Student: What surface of the target does this antibody Fv cover?

Tutor: A patch of helix, strand and loop on a Bacteroidales protein containing a type I restriction enzyme HsdR N-terminal domain. All structures and binding effects here are computed predictions, not laboratory measurements.

Student: These are the starting sequences.

Target: MQAKQGLEMSQIFDPIRKKYVARTPEEEVRQYIISLLLEKLLIPSSHIAVEQGFKYNDLQYRADIVVYDSHLTPVMLVECKAPSVSLSDSVIEQVVRYNFVLKVAYIMISNGNKTYLCKWNPQEEKYIFADDIPTYEQLNAQ

Binder: VH: QVQLQQSGPELEKPGASVKISCKASGYTSLFTTMNWVKQSHGKSLEWIGLINVDLGTASYNQKFRGKATLTVDKSSSTAYMDLLSLTSEDSAVYFCARVNNFLDGNFYWGSGTPVTVSS VL: DIELTQSPAIMSASPGEKVTMTCSASSSNDDFHWYQQKSGTSPKRWIYDISNLDSGVPGRFSGSGSGNSYSLTISSVEAEDDATYYCQQRLFMTITFGSGTKVEIK

Predicted complex (target, then binder):
């Protein structure tokens, strides 16, 4: 009983990777976002990846959360920060720049207290802030 | 503009329980939480806890664990707070406040529910 | 647990005076805000993210902070500033309010 409770206090379950992971402030934010994607947006767990690596021009990238559409094409990337990290304009720009090479439709940035969503605007060839979170149906129509 | 309708004033005896409701009009977004705040007569604000309106998961101020229980009825857009084992120290105005952490994280407050516990 | 200690609890000021109130936090964090509450009303966010004035807040208000110490200053008080001011700090799934500073304008 106490050993199991101690494990649950130091670890948190990840339903995508199907294992317990270390409980850090950033991981708590990541797991909160995953719960919303599964329960609110009703995205199938098979279409969410966590800490997935990518390769582009011989450079290694890793996204915190990747959402795939029904054709298994990445459609949204989510960057999670610890709650103590301020989401200033410069932090948001750095996240967008880091993920720009993957050219997905949406980039979400969250520290659990604040969340920003950036949508690709093909006419202006840049990401702009969105004021609505897409449904999974809308993500599939990209 | 979010509008919140809280249940009316409560007058209770020590040892009783009370359930306060907070009905939201308007739509719920992905990052919406309902927060509960106690304000004793003319005194400071105390955060009691929050509940995610879609997940039904709650987080509590340690001071209020065992005193308050937060629930939500998603179909009626109504959040509830149960206060247990009332004492005169529970006499206060109880606010609900809707917070949309996607937009600006600001508190959109209800009008408050007075609870009086006569000793 | 986050603790916010506000001081003073009550202050009096005459119109035109400069007033400063402080809030000490047990941890430093940029997710720190000030709320104004007038008698008989719900609180209203006044200053967000330490130093940003919310919409409609007069320019005589300012917020600052470094480390664990935060302050709200009114450079020249007016009668309408008679209110109680609360600091607030947020951490993931946890929110704390300060005890409040009541400003009475004579």
């Amino acid at each position: 009983m106490q050993a199991k409770q101690g494990l649950e206090m130091s670890q948190i379950f990840d339903p995508i990777r199907k294992k317990y992971v270390a409980r850090t402030p950033e991981e708590e934010v990541r797991q909160y976002i995953i719960s919303l994607l599964l329960e609110k947006l009703l995205i199938p767990s098979s279409h969410i990846a966590v800490e997935q690596g990518f390769k582009y021009n011989d450079l290694q990238y890793r996204a915190d959360i990747v959402v795939y559409d029904s054709h298994l094409t990445p459609v949204m990337l989510v960057e999670c920060k610890a709650p103590s990290v301020s989401l200033s304009d410069s932090v948001i720009e750095q996240v967008v720049r880091y993920n720009f090479v993957l050219k997905v439709a949406y980039i979400m940035i969250s520290n659990g207290n604040k969340t920003y969503l950036c949508k690709w605007n093909p006419q202006e060839e840049k990401y702009i802030f969105a004021d609505d979170i897409p449904t999974y149906e809308q993500l599939n129509a990209q | 503009q979010v509008q919140l309708q809280q249940s009316g004033p409560e007058l209770e005896k020590p040892g009783a329980s009370v359930k306060i409701s907070c009905k939201a009009s308007g739509y719920t977004s992905l990052f919406t939480t309902m927060n509960w705040v106690k304000q004793s007569h003319g005194k400071s604000l105390e955060w009691i806890g929050l509940i995610n309106v879609d997940l039904g998961t709650a987080s509590y101020n340690q001071k209020f664990r065992g005193k308050a229980t937060l629930t939500v009825d998603k179909s009626s857009s109504t959040a509830y707070m149960d206060l247990l084992s009332l004492t005169s120290e529970d006499s206060a105005v109880y606010f609900c406040a809707r917070v949309n952490n996607f937009l600006d994280g600001n508190f959109y407050w209800g009008s408050g529910t007075p609870v009086t516990v006569s000793s | 647990d986050i603790e916010l200690t506000q001081s003073p609890a009550i202050m009096s000021a005459s119109p035109g005076e400069k007033v400063t109130m402080t809030c000490s936090a047990s941890s430093s964090n940029d997710d720190f805000h000030w709320y104004q509450q007038k008698s008989g009303t719900s609180p209203k966010r006044w200053i967000y993210d330490i130093s940003n004035l919310d919409s409609g807040v007069p320019g005589r208000f300012s917020g600052s902070g470094s480390g664990n110490s935060y302050s709200l200053t009114i450079s020249s008080v007016e009668a309408e500033d008679d209110a109680t001011y609360y600091c607030q700090q947020r951490l993931f799934m946890t929110i704390t309010f300060g005890s409040g500073t009541k400003v009475e304008i004579k």

Tutor: Numbering is sequential along each chain. H: and L: mark the binder's heavy and light chains, and target residues have no prefix. Each candidate is built on and compared with the reference, the best design so far.

Student: What does L:Asp31Tyr/L:Asp49Gly do?

Tutor: The predicted effect is negative. In the reference, L:Asp31 hydrogen-bonds to Asn113 and L:Asp49 forms a salt bridge with Lys114. The candidate cannot be placed reliably on the target. Losing these polar partners may be why, though their effects cannot be separated.

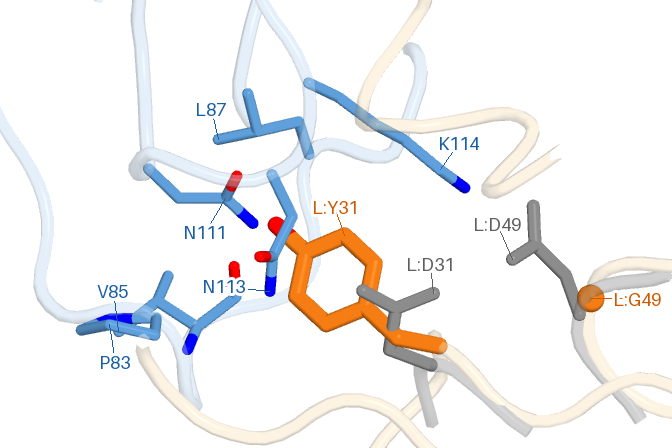
L:Asp31Tyr/L:Asp49Gly overlaid on the reference pose near Asn113 and Lys114, with old side chains gray, new ones orange and target residues blue. The close-ups each come from a single predicted structure, whose polar contacts are dashed; the text follows the consensus of the predictions, so the two can differ.

Student: And H:Leu103Gly, in CDR-H3?

Tutor: It is predicted to boost binding and becomes the reference. The leucine has no consistent target contact, while glycine grazes Lys114 and Thr115. Shedding the side chain may let the loop settle nearer that strand.

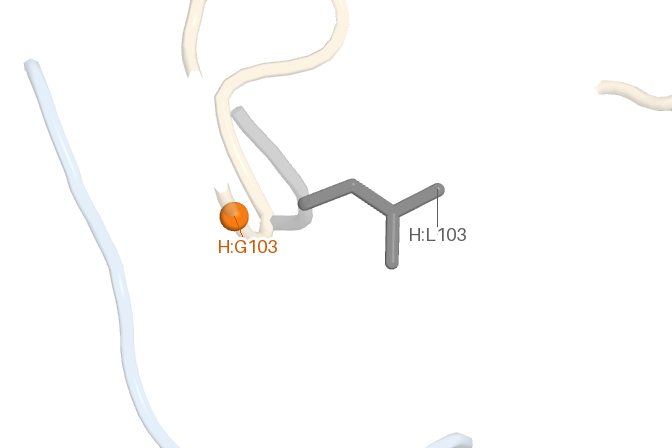
H:Leu103Gly, with no target residue close enough to be drawn.

Student: What about H:Phe102Leu/L:Leu91Tyr?

Tutor: Predicted binding is improved, so both replacements are kept. H:Leu102 still sits against Thr115, Asp131 and Ile133, giving up Leu117. L:Tyr91 retains Pro83 but not Ser84. Meanwhile H:Gly103 gains a backbone hydrogen bond with Thr115, and L:Asp31 a salt bridge with Lys114. The benefit may lie in this reseating, but neither replacement can be credited alone.

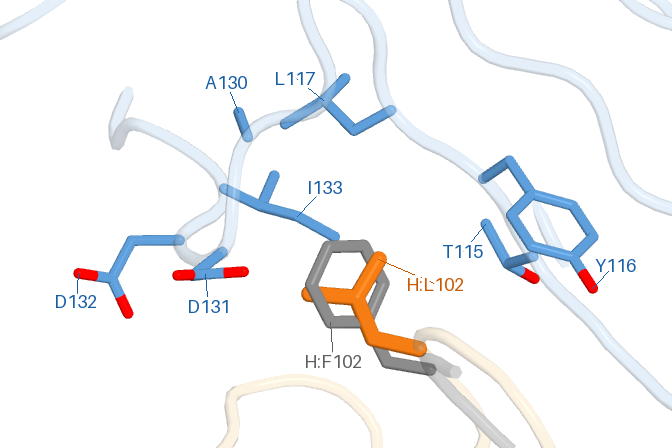
H:Phe102Leu beside Thr115, Leu117, Asp131 and Ile133.

Student: How does H:Asn52Met/L:Tyr91Asn fare?

Tutor: It is predicted to be neutral, and the reference stays. In CDR-H2, methionine trades a hydrogen bond to Tyr32 for packing against it. In CDR-L3, L:Asn91 only brushes Pro83 and Asn113. Tyr32 also gains H:Leu55 and loses L:Met93, so the changes may cancel.

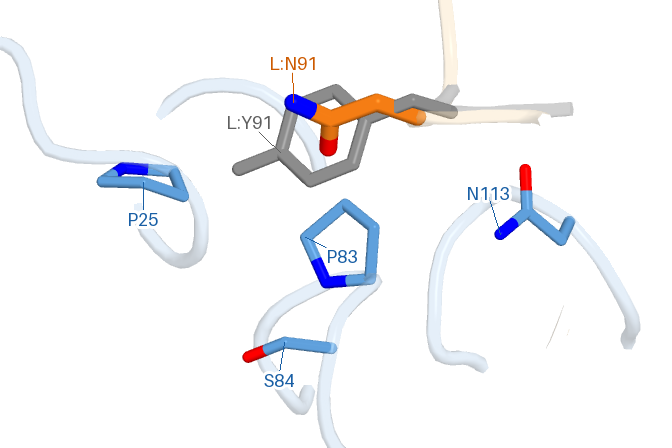
L:Tyr91Asn near Pro83, Ser84 and Asn113.

Student: And H:Asn52Asp alone?

Tutor: Predicted binding is essentially unchanged, so it is not adopted. Aspartate exchanges the Tyr32 hydrogen bond for a salt bridge with Lys40, while H:Leu30 loses Lys40 and H:Leu55 loses Leu36. The new charge pair seems merely to offset those losses.

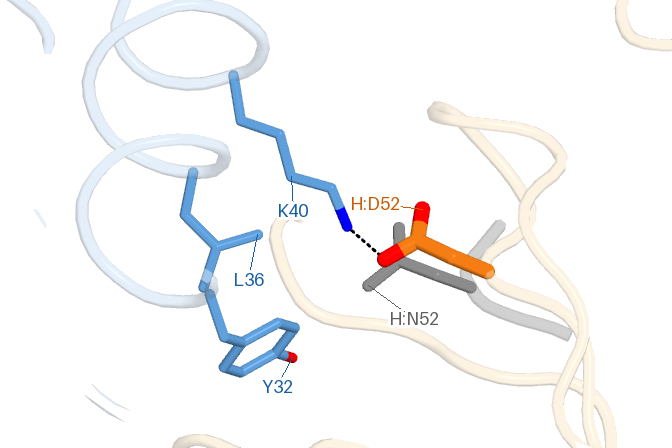
H:Asn52Asp among Tyr32, Leu36 and Lys40.

Student: L:Arg90 lies near the similarly charged Lys114. What happens with L:Arg90Tyr?

Tutor: The candidate ranks worse. Arginine hydrogen-bonds to the backbone of Asn113, a residue tyrosine hardly reaches. The bond between H:Gly103 and Thr115 also disappears. Arginine's long, polar side chain may be worth more than any repulsion costs.

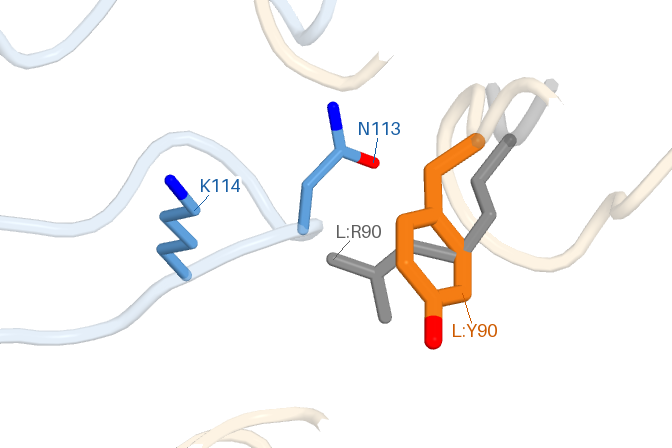
L:Arg90Tyr beside Asn113 and Lys114.

Student: What of H:Asp104Asn/L:Asn29Arg/L:Met93Ser?

Tutor: It is predicted to be strongly deleterious. In the reference, H:Asp104 grazes Lys114, L:Asn29 grazes Ser84, and L:Met93 rests on Tyr32. The candidate has no dependable pose. Added positive charge or lost hydrophobic cover could contribute, but the cause is unresolved.

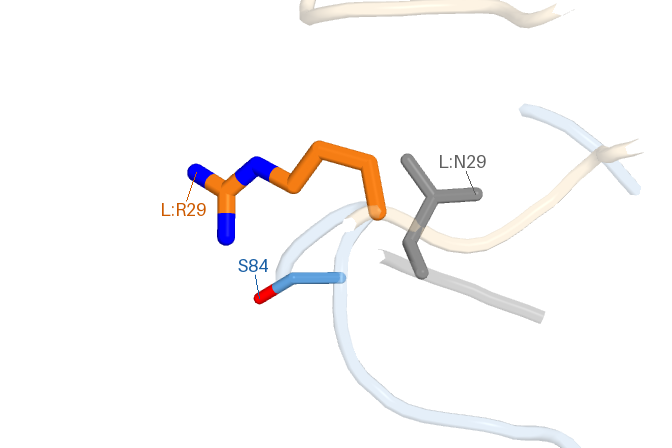
L:Asn29Arg overlaid on the reference pose near Ser84.

Student: And H:Asn101Gln/L:Arg90Phe?

Tutor: This pair is predicted to diminish binding. Glutamine keeps the backbone bond with Thr115, hydrogen-bonds to the Gly112 backbone and touches Asn113. Phenylalanine also touches Asn113 but cannot supply arginine's hydrogen bond. H:Gly103 again loses its Thr115 bond, and L:Met93 leaves Tyr32. The resemblance to L:Arg90Tyr suggests, without proving, that removing arginine is the cost.

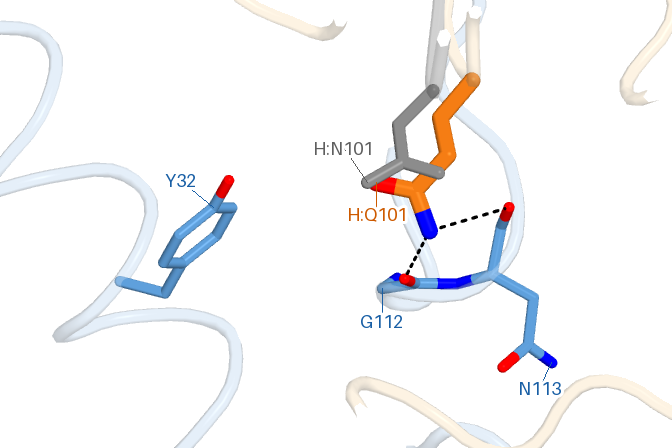
H:Asn101Gln near Tyr32, Gly112 and Asn113.

Student: How about H:Ala58Thr/H:Asn101Leu/H:Asp104Glu?

Tutor: The predicted effect is positive, and all three enter the reference. H:Leu101 preserves the Thr115 backbone bond and adds nonpolar contact with Tyr32. H:Glu104, a carbon longer than the aspartate that skimmed Lys114, hydrogen-bonds to Tyr116. H:Leu55 also picks up Tyr32, and L:Tyr91 picks up Ser84. Neither residue at H:58 makes lasting target contact, so the other replacements are likelier contributors, though none is isolated.

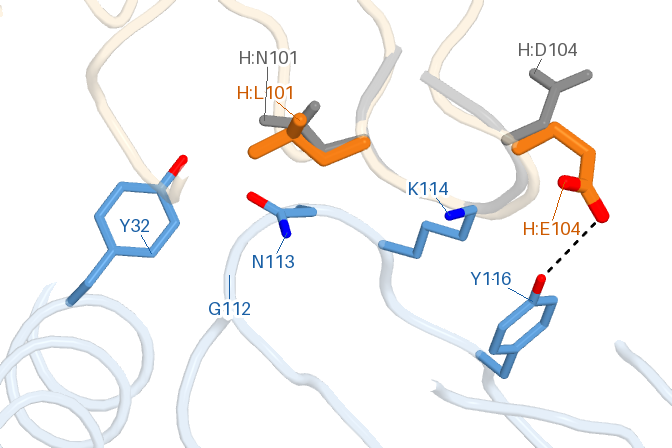
H:Asn101Leu/H:Asp104Glu with Tyr32, Lys114 and Tyr116.

Student: What does H:Asn52Ser do?

Tutor: It ranks about the same and is left out. Serine's hydroxyl can hydrogen-bond to Tyr32 as asparagine does, which probably explains the tolerance. L:Arg90 regains its bond to the Asn113 backbone, without evident benefit.

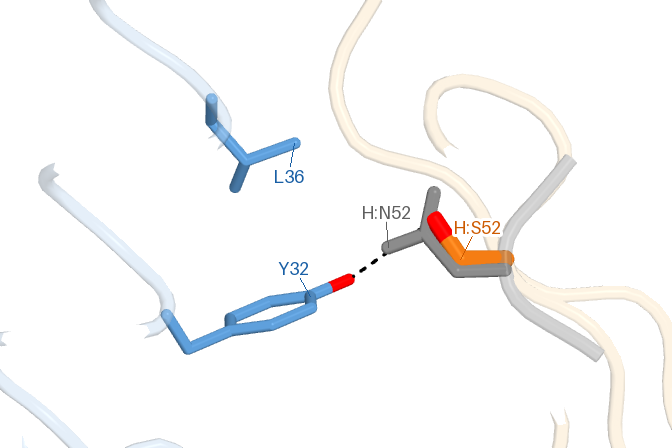
H:Asn52Ser beside Tyr32 and Leu36.

Student: And H:Asn52Asp/L:Asn29Ser/L:Arg90Leu?

Tutor: Predicted binding is reduced. H:Asp52 again swaps Tyr32 for Lys40. L:Ser29 gains a hydrogen bond to Asn113, and L:Leu90 packs against that residue, which arginine only skims in this reference. L:Asp30 adds hydrogen bonds too, but H:Phe31 loses Met108, and H:Leu55 shifts from Tyr32 and Ser35 toward Lys40. New polar contacts may not repay the disturbed packing. Arginine's removal is again a suspect, since H:Asn52Asp alone was neutral earlier.

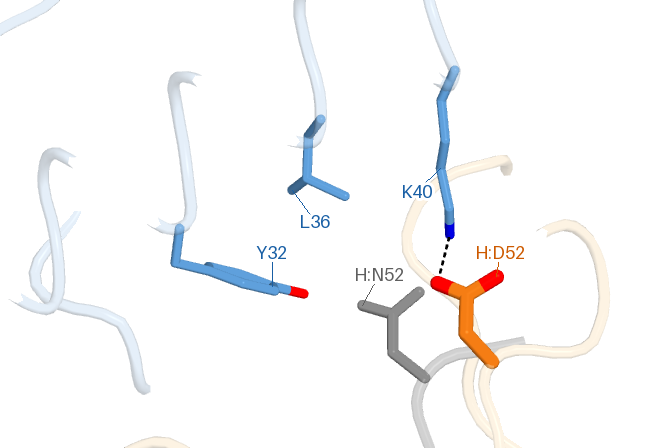
H:Asn52Asp with Tyr32, Leu36 and Lys40.

Student: What about H:Asp54Tyr/L:Asp49Tyr?

Tutor: The predicted effect is strongly negative. H:Asp54 pairs with Lys40, and L:Asp49 with Lys114. Both salt bridges vanish: H:Tyr54 finds no stable partner, and L:Tyr49 merely leans on Lys114. H:Leu55 also loses Tyr32. Neutral rings seem poor substitutes for carboxylates here, although each one's share is unknown.

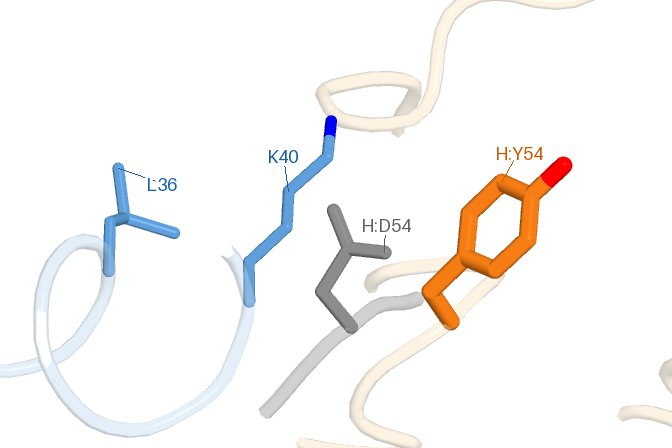
H:Asp54Tyr near Leu36 and Lys40.

Student: How does L:Tyr91His compare?

Tutor: It ranks worse. Tyrosine lies against Pro83 and Ser84, whereas histidine makes only glancing contact with Pro83 and Asn113, and H:Leu102 loses Asp131. A larger ring may suit the proline better. Yet asparagine was tolerated here alongside H:Asn52Met, so size is not a full explanation.

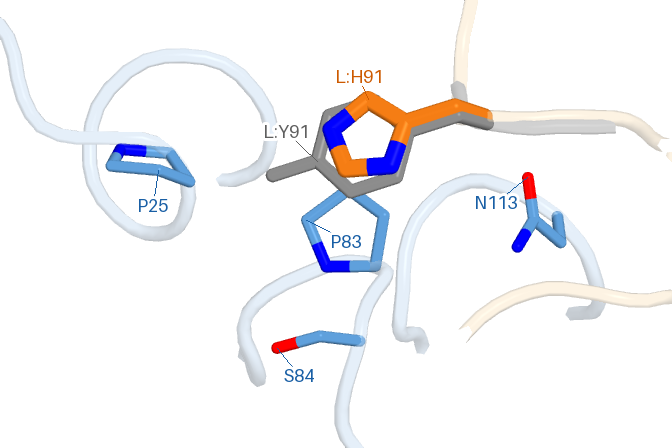
L:Tyr91His near Pro83, Ser84 and Asn113.

Student: And H:Leu101Ser/H:Gly103Trp?

Tutor: This is predicted to diminish binding sharply. Serine keeps the Thr115 backbone bond but loses Tyr32. Tryptophan reaches Phe129, Ala130 and Asp131, but forfeits glycine's backbone bond with Thr115, and H:Leu102 loses Asp131. Bulk at H:103 may push the loop off the strand, consistent with H:Leu103Gly, though serine could share the blame.

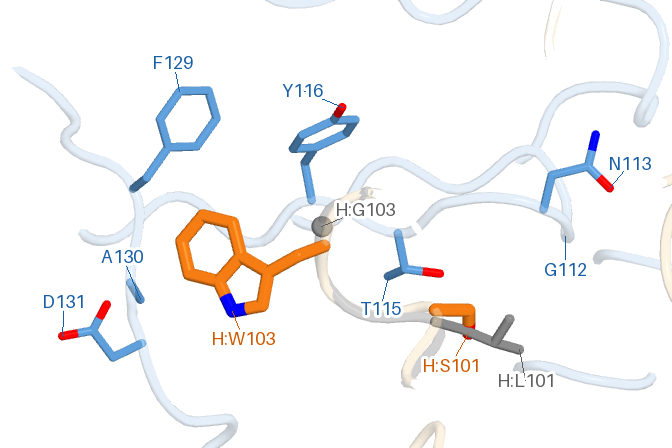
H:Leu101Ser/H:Gly103Trp with Thr115, Phe129, Ala130 and Asp131.

Student: What does H:Leu102Phe do?

Tutor: The reversion is predicted to be deleterious. Phenylalanine keeps Thr115, Asp131 and Ile133, drops Tyr116, and adds Leu117, Ala130 and Asp132. L:Arg90 also engages Asn113 more closely. The broader contact does not explain the decline, but this single replacement shows that leucine is preferred in this setting.

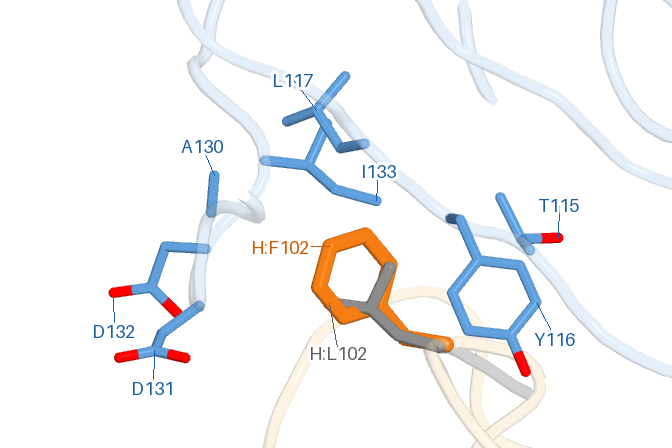
H:Leu102Phe among Thr115, Tyr116, Leu117 and Ile133.

Student: Which design comes out best overall?

Tutor: The one carrying H:Ala58Thr/H:Asn101Leu/H:Phe102Leu/H:Leu103Gly/H:Asp104Glu/L:Leu91Tyr. It ranks far better than the start, with a confidently predicted interface.

Its sequence is: VH: QVQLQQSGPELEKPGASVKISCKASGYTSLFTTMNWVKQSHGKSLEWIGLINVDLGTTSYNQKFRGKATLTVDKSSSTAYMDLLSLTSEDSAVYFCARVNLLGEGNFYWGSGTPVTVSS VL: DIELTQSPAIMSASPGEKVTMTCSASSSNDDFHWYQQKSGTSPKRWIYDISNLDSGVPGRFSGSGSGNSYSLTISSVEAEDDATYYCQQRYFMTITFGSGTKVEIK

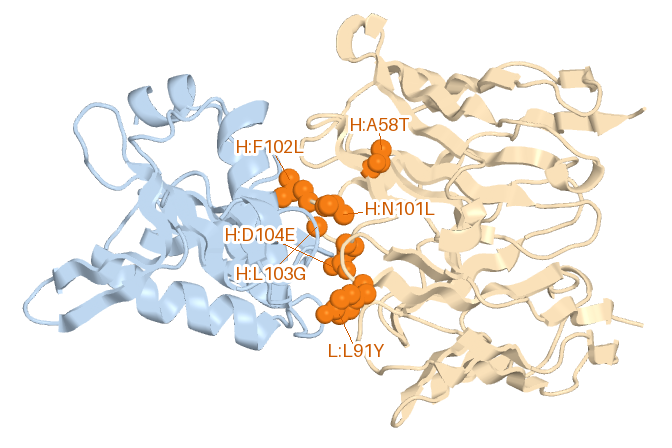
The whole final complex, with the target pale blue, the binder pale orange and side chains that differ from the start as orange spheres.

Student: So what does this target want from a binder?

Tutor: The predictions favor a CDR-H3 that pairs its backbone with Thr115, with leucine at H:101 against Tyr32, leucine at H:102 against Ile133, glycine at H:103 and glutamate at H:104 reaching Tyr116. H:Leu30, H:Phe31, H:Leu55, L:Phe92 and L:Met93 supply hydrophobic cover around Tyr32, Leu36 and Ile133, while L:Tyr91 covers Pro83.

They also favor aspartates at H:54 and L:49 facing Lys40 and Lys114, another at L:31 beside Asn113, and arginine at L:90, though the evidence for the aspartates comes from paired replacements. H:52 tolerates several side chains. The things to avoid are bulk at H:103, phenylalanine at H:102, histidine at L:91, and trading those charged residues for uncharged ones, even when the newcomer touches more of the target.